# Mutating a nanobody against a Nocardia DUF732 protein

Our target is a DUF732 domain-containing protein from Nocardia.

Target sequence: MVSAPSATAVTVSRFISCVTTEAPGTTAHPENSGLGPASQTTCGEFRKLDIEGEKSLMDRILAENPGSKFDGSPNVALGTAKLVCLSKSEADKPVAVAIGMVTE

Starting nanobody, numbered sequentially along the chain: QVQLVESGGGLVQAGDSLTLSCAASGRWPDDNTNGWFRQHPGKEREFVASIFGDDNDTYYADSVKGRFTISRDDVKNMVYLQMNSLKPEDTAVYYCAALFEEETGGKPKYKVYWGQGTQVTVSS

Here is the predicted structure of the unmutated complex.
Amino acid sequence: MVSAPSATAVTVSRFISCVTTEAPGTTAHPENSGLGPASQTTCGEFRKLDIEGEKSLMDRILAENPGSKFDGSPNVALGTAKLVCLSKSEADKPVAVAIGMVTE
Amino acid sequence: QVQLVESGGGLVQAGDSLTLSCAASGRWPDDNTNGWFRQHPGKEREFVASIFGDDNDTYYADSVKGRFTISRDDVKNMVYLQMNSLKPEDTAVYYCAALFEEETGGKPKYKVYWGQGTQVTVSS
């Protein structure tokens, strides 16, 4: 059985492949409790994305948190995130926490 | 060309209520996001409340939840922040903000507009 690194190609720490069996997502922030990999993305990281990246990230965050108050409303979630993440004091908070989609 | 003007700030005592207003001029899109922020002396601006979508869904910072209510009147192009049970810790300059989709050269782009701010001072 071929154990191709199919699910791990996007991790920031590419050479943690030996431990990638449980490491989903592109940016891992272990200090951000039990949030899914996209939901761990901080406001500071979010602000660096272009429009397409912002939309893609928000879609993944919504998929990780079904039934949230933003469920079915990706443009509203995106607009709120862009507004909330303008505050530098939110830079270290996950976007999902900062906009109130999830609690820590 | 959108301008936001806050009003309604002032000096009040702890436990009082105050209503802030934000008047928007110019053309409003049908689907927009409005919010309120505040800045305590010597600190960065922080989020207070937002209202979005046709359903007027709201979200609040934990520190104001249950005491503050954001609302808006799309006919009058007004956004409001009702502040009840005010505390000295609520003392800050309050800013309204609007997230506005703008088409430039056929590409939609979000732009954020800020008001000049209105001072709220809560004495104990």
């Amino acid at each position: 059985m071929v154990s191709a690194p199919s699910a791990t190609a996007v991790t920031v720490s590419r050479f943690i492949s030996c431990v990638t069996t449980e490491a989903p997502g592109t940016t891992a922030h272990p200090e951000n409790s039990g949030l899914g990999p996209a939901s761990q993305t901080t406001c500071g990281e979010f602000r660096k994305l272009d429009i397409e990246g912002e939309k893609s990230l928000m879609d993944r965050i919504l998929a990780e948190n079904p039934g949230s108050k933003f469920d079915g409303s990706p443009n509203v979630a995106l607009g709120t995130a862009k507004l909330v993440c303008l505050s530098k004091s939110e830079a270290d908070k996950p976007v999902a926490v900062a906009i109130g989609m999830v609690t820590e | 060309q959108v301008q936001l003007v806050e009003s309604g700030g002032g000096l009040v005592q702890a436990g009082d209520s105050l209503t802030l207003s934000c008047a928007a001029s110019g053309r409003w899109p049908d689907d927009n996001t409005n919010g309120w922020f505040r800045q305590h002396p010597g600190k960065e601006r922080e989020f207070v409340a937002s209202i979005f979508g046709d359903d007027n869904d709201t979200y609040y910072a934990d520190s104001v939840k249950g005491r503050f209510t954001i609302s808006r009147d799309d006919v009058k192009n007004m956004v409001y922040l009702q502040m009840n049970s005010l505390k000295p810790e609520d003392t800050a300059v309050y800013y309204c903000a609007a997230l506005f989709e703008e088409e430039t050269g056929g590409k939609p782009k979000y732009k954020v507009y800020w008001g000049q701010g209105t001072q709220v001072t809560v004495s104990s």

Every structure here is a computer model, and every statement about binding is a prediction drawn from a modeled interface, not a measurement.

## 1. S50T

We begin with S50T, in the binder's CDR2, and the predicted effect is neutral. Threonine keeps serine's hydroxyl and adds a methyl group. Neither this variant nor the starting nanobody can be placed reliably on the target, so we have no contacts to compare. The starting design remains our parent sequence, the best so far, on which each variant is built.

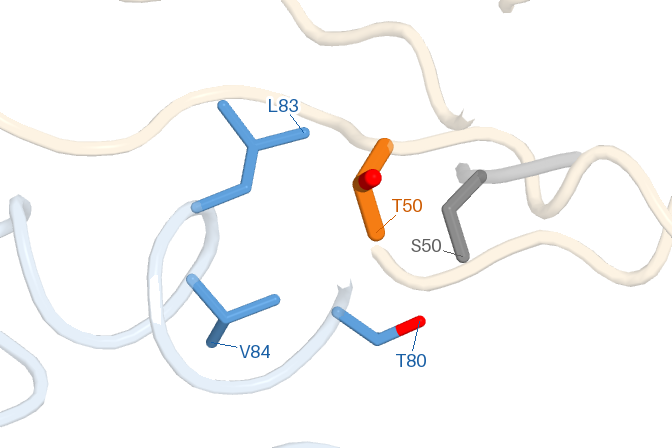
S50T near the target's Thr80, Leu83 and Val84, with the old side chain gray, the new one orange and target residues blue. Here and below, any dashes link polar atoms that lie close in one sampled model; some don't hold up in repeat predictions, and the text doesn't count them.

## 2. N34D/Y59H

Next comes N34D/Y59H, again with a neutral predicted effect. CDR1 gains a negative charge, and CDR2 trades tyrosine for a smaller, more polar ring. The binder's placement is still uncertain, and we keep neither mutation.

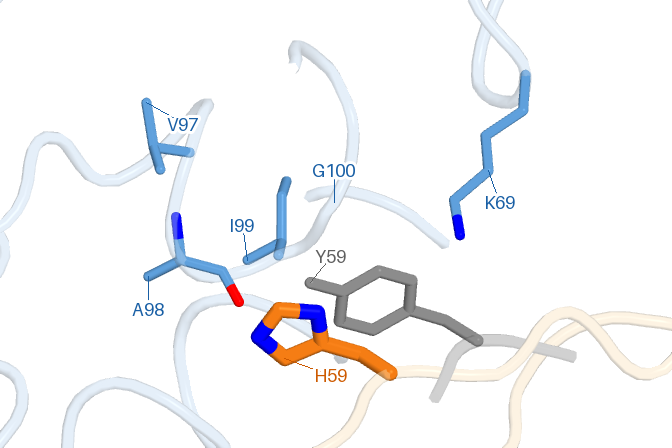
Y59H with the target's Lys69, Ala98 and Ile99.

## 3. G35R/G53Y

For G35R/G53Y, the predicted effect is negative. A glycine in CDR1 and another in CDR2 give way to bulky residues. Crowding or lost backbone freedom could be responsible, but we have no dependable pose to check, and this pair cannot tell us which mutation matters.

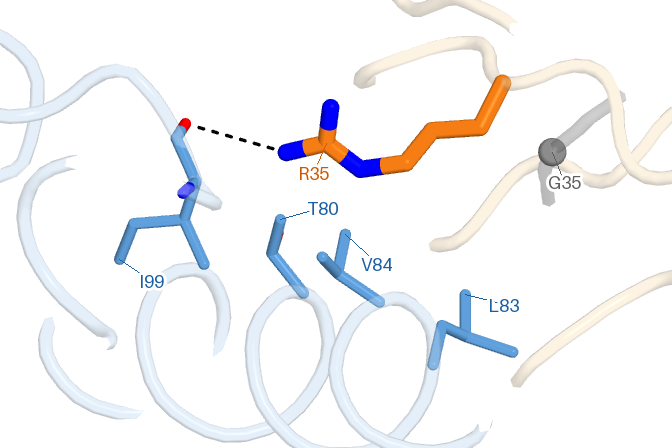
G35R with the target's Thr80, Leu83, Val84 and Ile99.

## 4. T58I

T58I is predicted to have essentially no effect. Isoleucine keeps the branched shape of this CDR2 threonine but replaces its hydroxyl with hydrocarbon. No well-defined complex emerges, so the parent sequence stays.

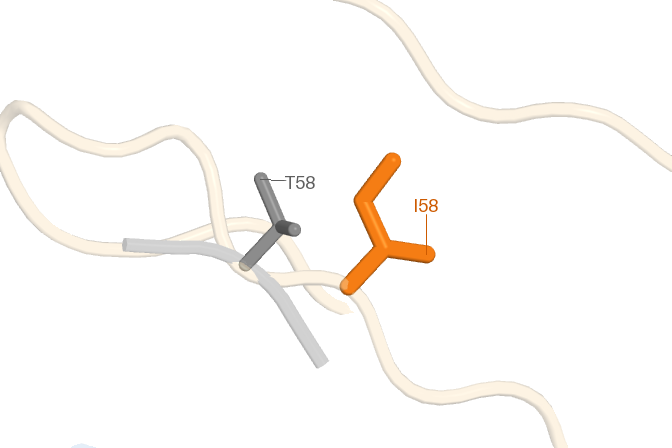
T58I, with no target residue close enough to draw.

## 5. T58W

At the same position, T58W also comes out neutral in the prediction. The pose remains unresolved even with this large aromatic ring. Having seen both isoleucine and tryptophan here, we can infer that hydrophobic bulk at binder position 58 is not enough to establish an interface.

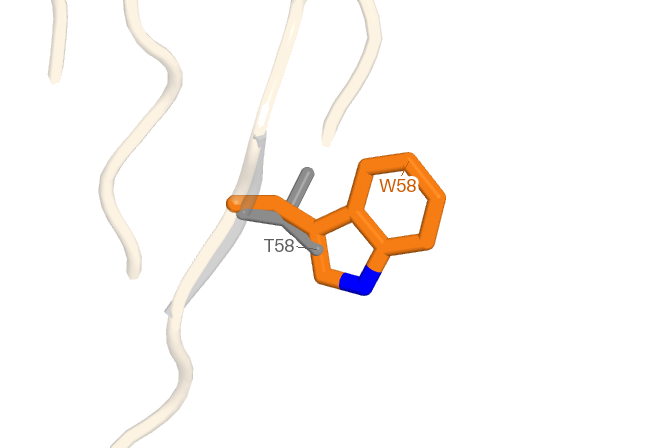
T58W, with the old binder laid onto the new pose and no target residue within drawing range.

## 6. G35R

Now take G35R alone: its predicted effect is negative. So the arginine is unfavorable even without the tyrosine that accompanied it in variant 3. Perhaps this CDR1 site cannot accommodate a long, charged side chain, although we have no trustworthy contacts to confirm that.

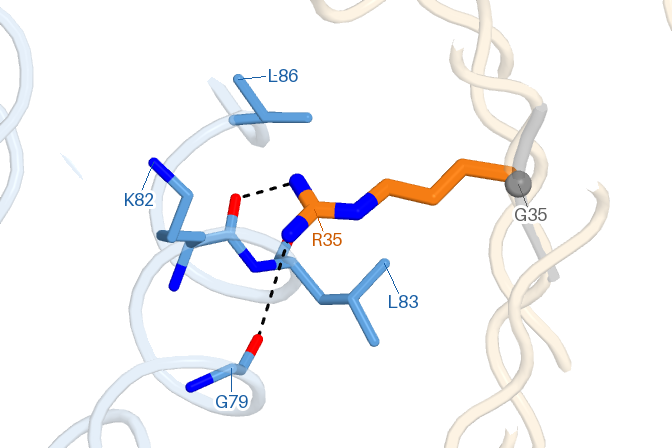
G35R with the target's Gly79, Lys82, Leu83 and Leu86, the old binder laid onto the new pose.

## 7. N34L/Y59R

With N34L/Y59R, the predicted effect is neutral. We revisit the positions from variant 2, this time with a hydrophobic residue in CDR1 and a positive charge in CDR2. This chemistry also leaves the binder's position in doubt.

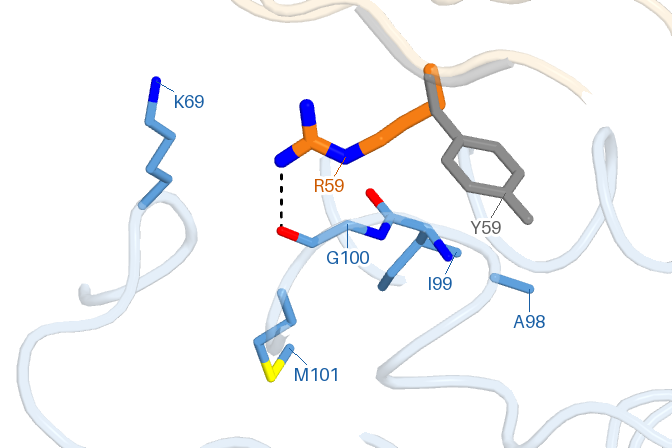
Y59R near the target's Lys69, Ala98 and Ile99, with the old binder laid onto the new pose.

## 8. T33A/V112P

T33A/V112P has no appreciable predicted effect. It removes a hydroxyl from CDR1 and constrains the CDR3 backbone with proline. Be careful with such results: while there is no settled interface to disrupt, a neutral outcome says little about a residue's importance.

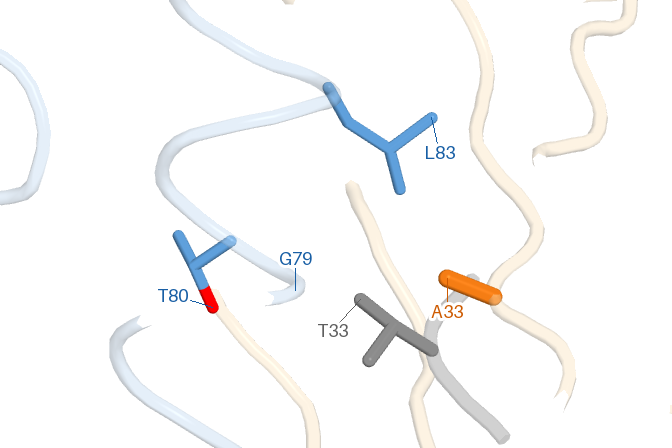
T33A with the target's Gly79, Thr80 and Leu83.

## 9. Y59T/E101A

Turning to Y59T/E101A, we get a large positive predicted effect. For the first time, the model places the binder with confidence. In CDR2, Thr59 hydrogen-bonds to the backbone of the target's Ala98 and rests against its Ile99. Threonine suits such a spot, offering a hydroxyl for the backbone and a methyl for the nonpolar neighbor.

Ala101, in CDR3, makes no consistent contact, though removing the glutamate may spare the interface an awkward charge. We cannot divide the credit, and both mutations enter the parent sequence.

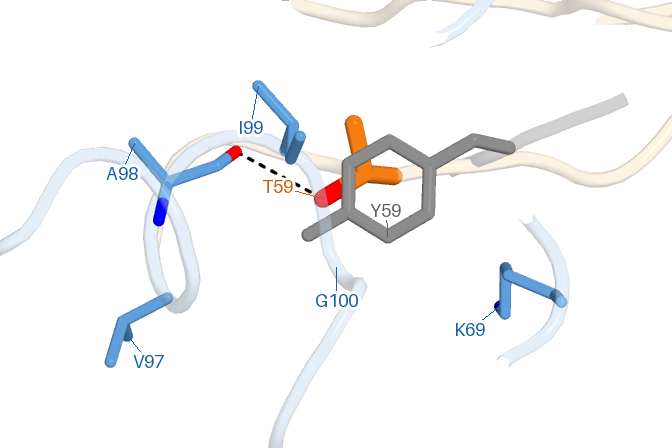
Y59T with the target's Lys69, Val97, Ala98, Ile99 and Gly100.

## 10. K109W

On that background, the predicted effect of K109W is strongly positive. The old CDR3 lysine had no lasting contact, and the tryptophan only grazes the target's Ile51, which hardly explains so large a gain.

So look at its neighbors. The binder's Ala101 now meets target Leu78, and Pro108 meets target Glu52. Meanwhile, the binder's Tyr110 leaves target Leu78 and Gly79, and Val112 leaves target Leu86. The tryptophan may help CDR3 settle into a better arrangement. We carry it forward.

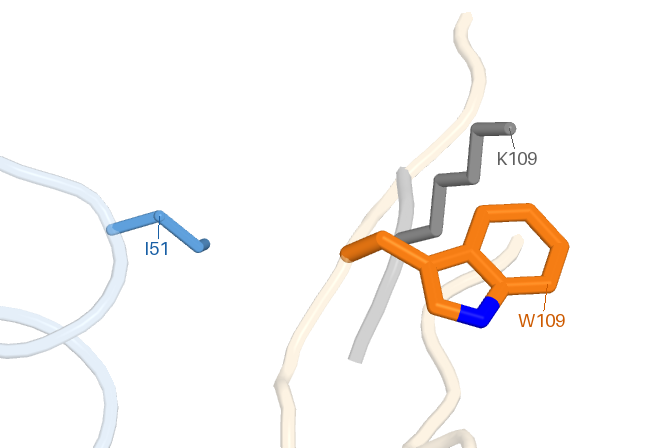
K109W beside the target's Ile51.

## 11. P108K/Y110I

P108K/Y110I has a strongly negative predicted effect. In the parent sequence, CDR3's Pro108 lies against the target's helical residues Ile51, Glu52 and Lys55, while Tyr110 covers target Ile51 and Lys82. With both rings replaced, the complex is no longer reliably modeled. Losing proline's rigidity, losing tyrosine's broad face, or bringing a lysine near target Lys55 could each contribute.

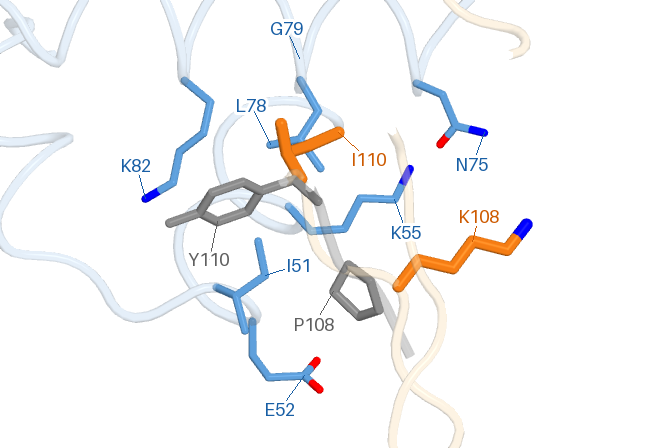
P108K/Y110I laid onto the earlier design's pose, with target residues including Ile51, Glu52, Lys55 and Lys82.

## 12. N34S/D57G

The predicted effect of N34S/D57G is large and negative. In CDR1, serine brushes the target's Leu83 just as asparagine did. In CDR2, Asp57 lay against target Lys69, which glycine scarcely reaches, so we may be losing both packing and a complementary charge.

CDR3 shifts as well: Ala101 loses target Leu78, Pro108 loses target Glu52 and Lys55, and Tyr110 returns to target Leu78 and Gly79. We keep the parent sequence.

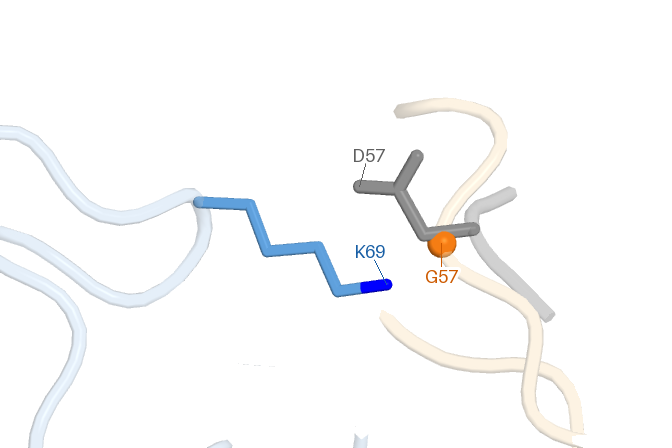
D57G beside the target's Lys69.

## 13. N32Y

Back in CDR1, N32Y gives a positive predicted effect. Neither the asparagine nor the tyrosine touches the target consistently. What appears instead is a salt bridge between the binder's Glu103, in CDR3, and the target's Lys55. The ring might help organize the binder's loops, but the contacts do not show how. Tyr32 joins the parent sequence.

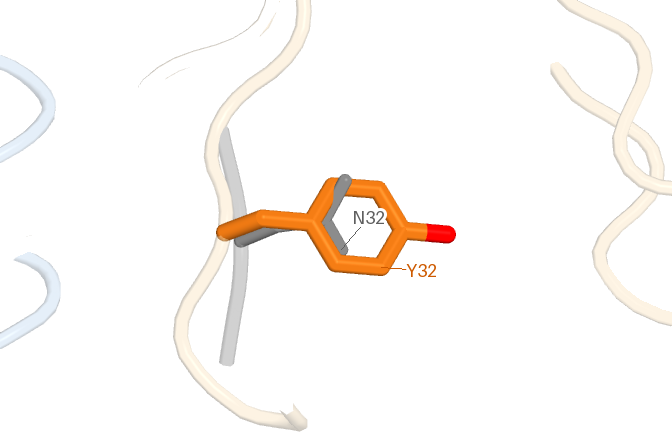
N32Y, with no target residue near enough to be shown.

## 14. T33A/P108R

When we make T33A/P108R, the predicted effect is sharply negative. The binder's Thr33 hydrogen-bonded to target Thr80 and nestled against it and Leu83; alanine retains only a slight touch on Leu83. Arg108 just skims target Ile51, giving up proline's contacts with Glu52 and Lys55.

Elsewhere, the binder's Ala101 and Glu103 lose their packing. Thr59 moves its hydrogen bond to the backbone of target Ile99, Thr58's backbone bonds to target Lys69, and Trp109 presses closer to target Ile51, evidently without compensating. T33A was part of neutral variant 8, but now there is an interface to lose.

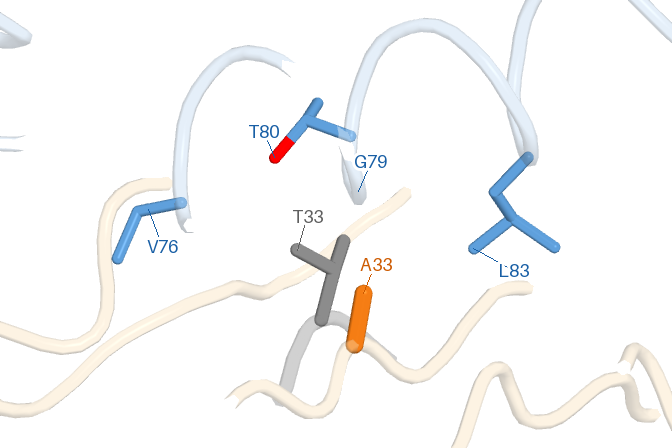
T33A with the target's Val76, Gly79, Thr80 and Leu83.

## 15. T33I/E103D

T33I/E103D looks chemically modest, and its predicted effect is strongly negative. Lacking a hydroxyl, the binder's Ile33 loses the hydrogen bond to target Thr80 and sits against Gly79 instead of Thr80 and Leu83. Asp103 keeps its charge but loses the salt bridge to target Lys55, plausibly because it is one carbon shorter.

Pro108 also comes away from target Ile51 and Glu52, and Tyr110 replaces Ala101 on target Leu78. Either mutation could drive the decline.

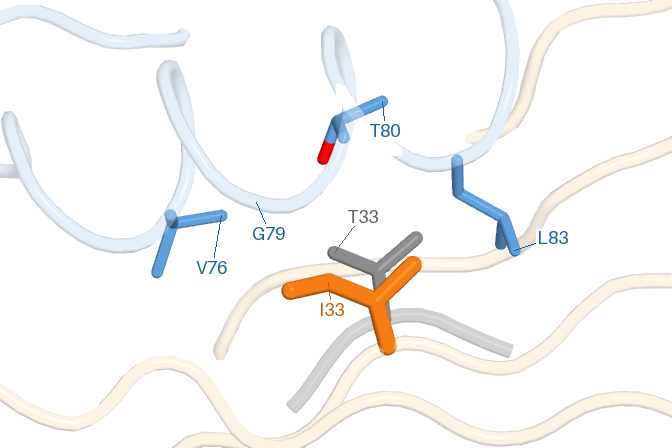
T33I with the target's Val76, Gly79, Thr80 and Leu83.

## 16. E102Y/K107E

For E102Y/K107E, both in CDR3, we see a large negative predicted effect. Glu102 had only a glancing contact with target Asn75, and tyrosine makes no steady one. Lys107, however, formed a salt bridge with target Glu52, and the mutation now puts two negative charges close together. That repulsion is the likelier cause, though it is not tested alone. Neighboring Pro108 loses target Glu52 too.

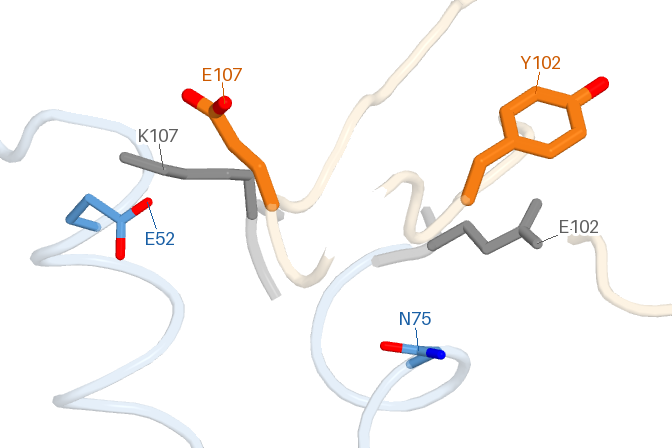
E102Y/K107E with the target's Glu52 and Asn75.

## 17. F52D

The single mutation F52D is strongly negative in its predicted effect. The binder's Phe52, in CDR2, fits against the target's loop residues Lys69 and Phe70 and its helical Val76 and Thr80. With aspartate, the model can no longer settle on a pose. A small carboxylate presumably cannot fill this largely nonpolar site and is costly to bury, even with a lysine nearby.

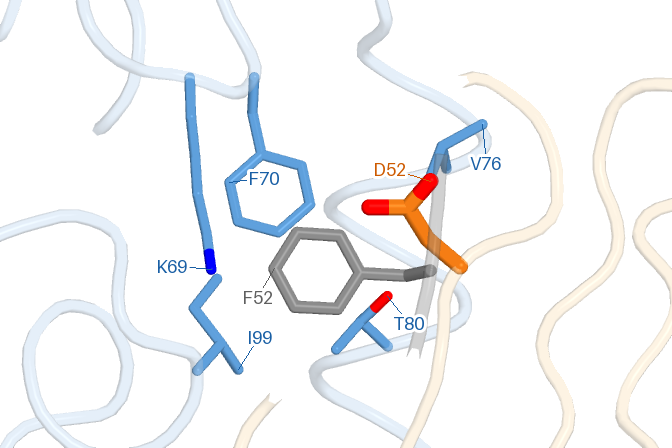
F52D among the target's Lys69, Phe70, Val76, Thr80 and Ile99.

## 18. D57G/E103P

With D57G/E103P, the predicted effect is negative. The binder's Gly57 replaces aspartate's packing against target Lys69 with a backbone hydrogen bond. Pro103 makes no steady contact, so the salt bridge to target Lys55 goes.

Farther away, the binder's Thr33, Phe37 and Glu44 lose their packing against target Leu83, Leu86 and Lys88, respectively, while Tyr110 gains target Leu78 and Val112 gains Leu83. Both acidic side chains seem worth keeping, though neither is tested separately.

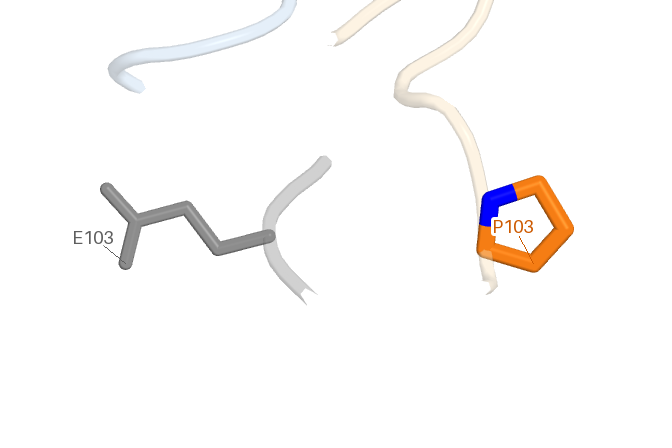
E103P, with the old binder laid onto the new pose and no target residue close enough to draw.

## 19. P108E/W109L

P108E/W109L produces a large negative predicted effect. The binder's Glu108 forms a salt bridge with target Lys55 but gives up proline's packing against Ile51 and Glu52. Leu109 loses tryptophan's light touch on target Ile51.

Once again Tyr110 takes Ala101's place on target Leu78, and the binder's Glu103 and Phe37 lose packing too. A new salt bridge apparently cannot make up for a rearranged CDR3.

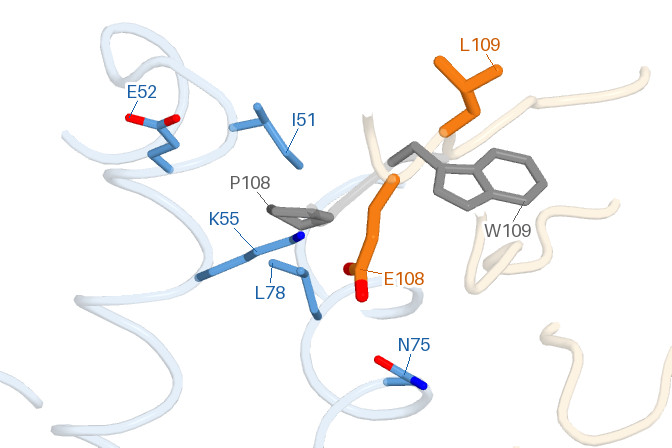
P108E/W109L with the target's Ile51, Glu52, Lys55, Asn75 and Leu78.

## What this target wants from a binder

The best design overall is variant 13, carrying N32Y/Y59T/E101A/K109W. It has a confidently modeled interface and is predicted to bind far better than the start.

Final sequence: QVQLVESGGGLVQAGDSLTLSCAASGRWPDDYTNGWFRQHPGKEREFVASIFGDDNDTTYADSVKGRFTISRDDVKNMVYLQMNSLKPEDTAVYYCAALFAEETGGKPWYKVYWGQGTQVTVSS

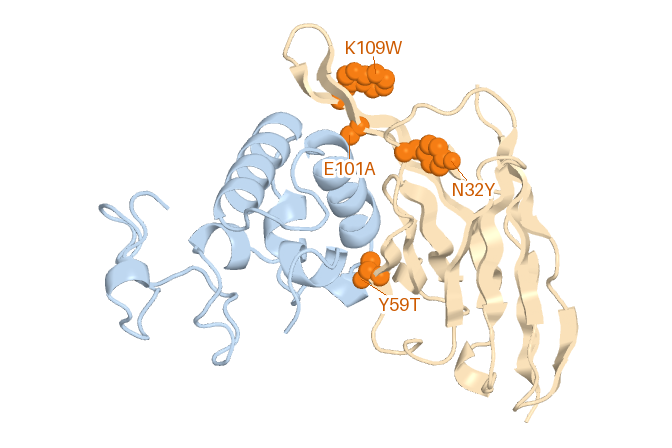
The whole final complex, with the target pale blue, the binder pale orange and side chains that differ from the start as orange spheres.

So what do the predictions favor? First, nonpolar cover for the target's helical surface. The binder's Phe52 has the clearest support, as an aromatic ring against target Phe70, Val76 and Thr80. Leu99 covers target Gly79, Lys82 and Leu83, while framework Phe37, Phe47 and Trp114 together cover target Leu83, Val84 and Leu86. Those leucine and framework contacts are modeled but never tested by mutation.

Second, they favor small hydroxyl-bearing residues where hydrogen bonding and packing go together: binder Thr33 at target Thr80, and binder Thr59 at target Ala98 and Ile99.

Third, they favor a particular CDR3 arrangement, with small Ala101 on target Leu78, rigid Pro108 against target Ile51, Glu52 and Lys55, and aromatic Tyr110 on target Ile51 and Lys82. The binder's Trp109 and Tyr32 seem to help indirectly.

Finally, they favor complementary charges with enough reach. The binder's Glu103 pairs with target Lys55, and its Lys107 with target Glu52. Framework Glu44 and Asp62 pair with target Lys88 and Lys93, and binder Asp57 lies against target Lys69.

The predictions argue against aspartate at binder position 52 and arginine at 35. On the weaker evidence of paired mutations, avoid an acid facing target Glu52, a charged replacement for Pro108, losing Thr33's hydroxyl, or shortening the acids at binder positions 57 and 103.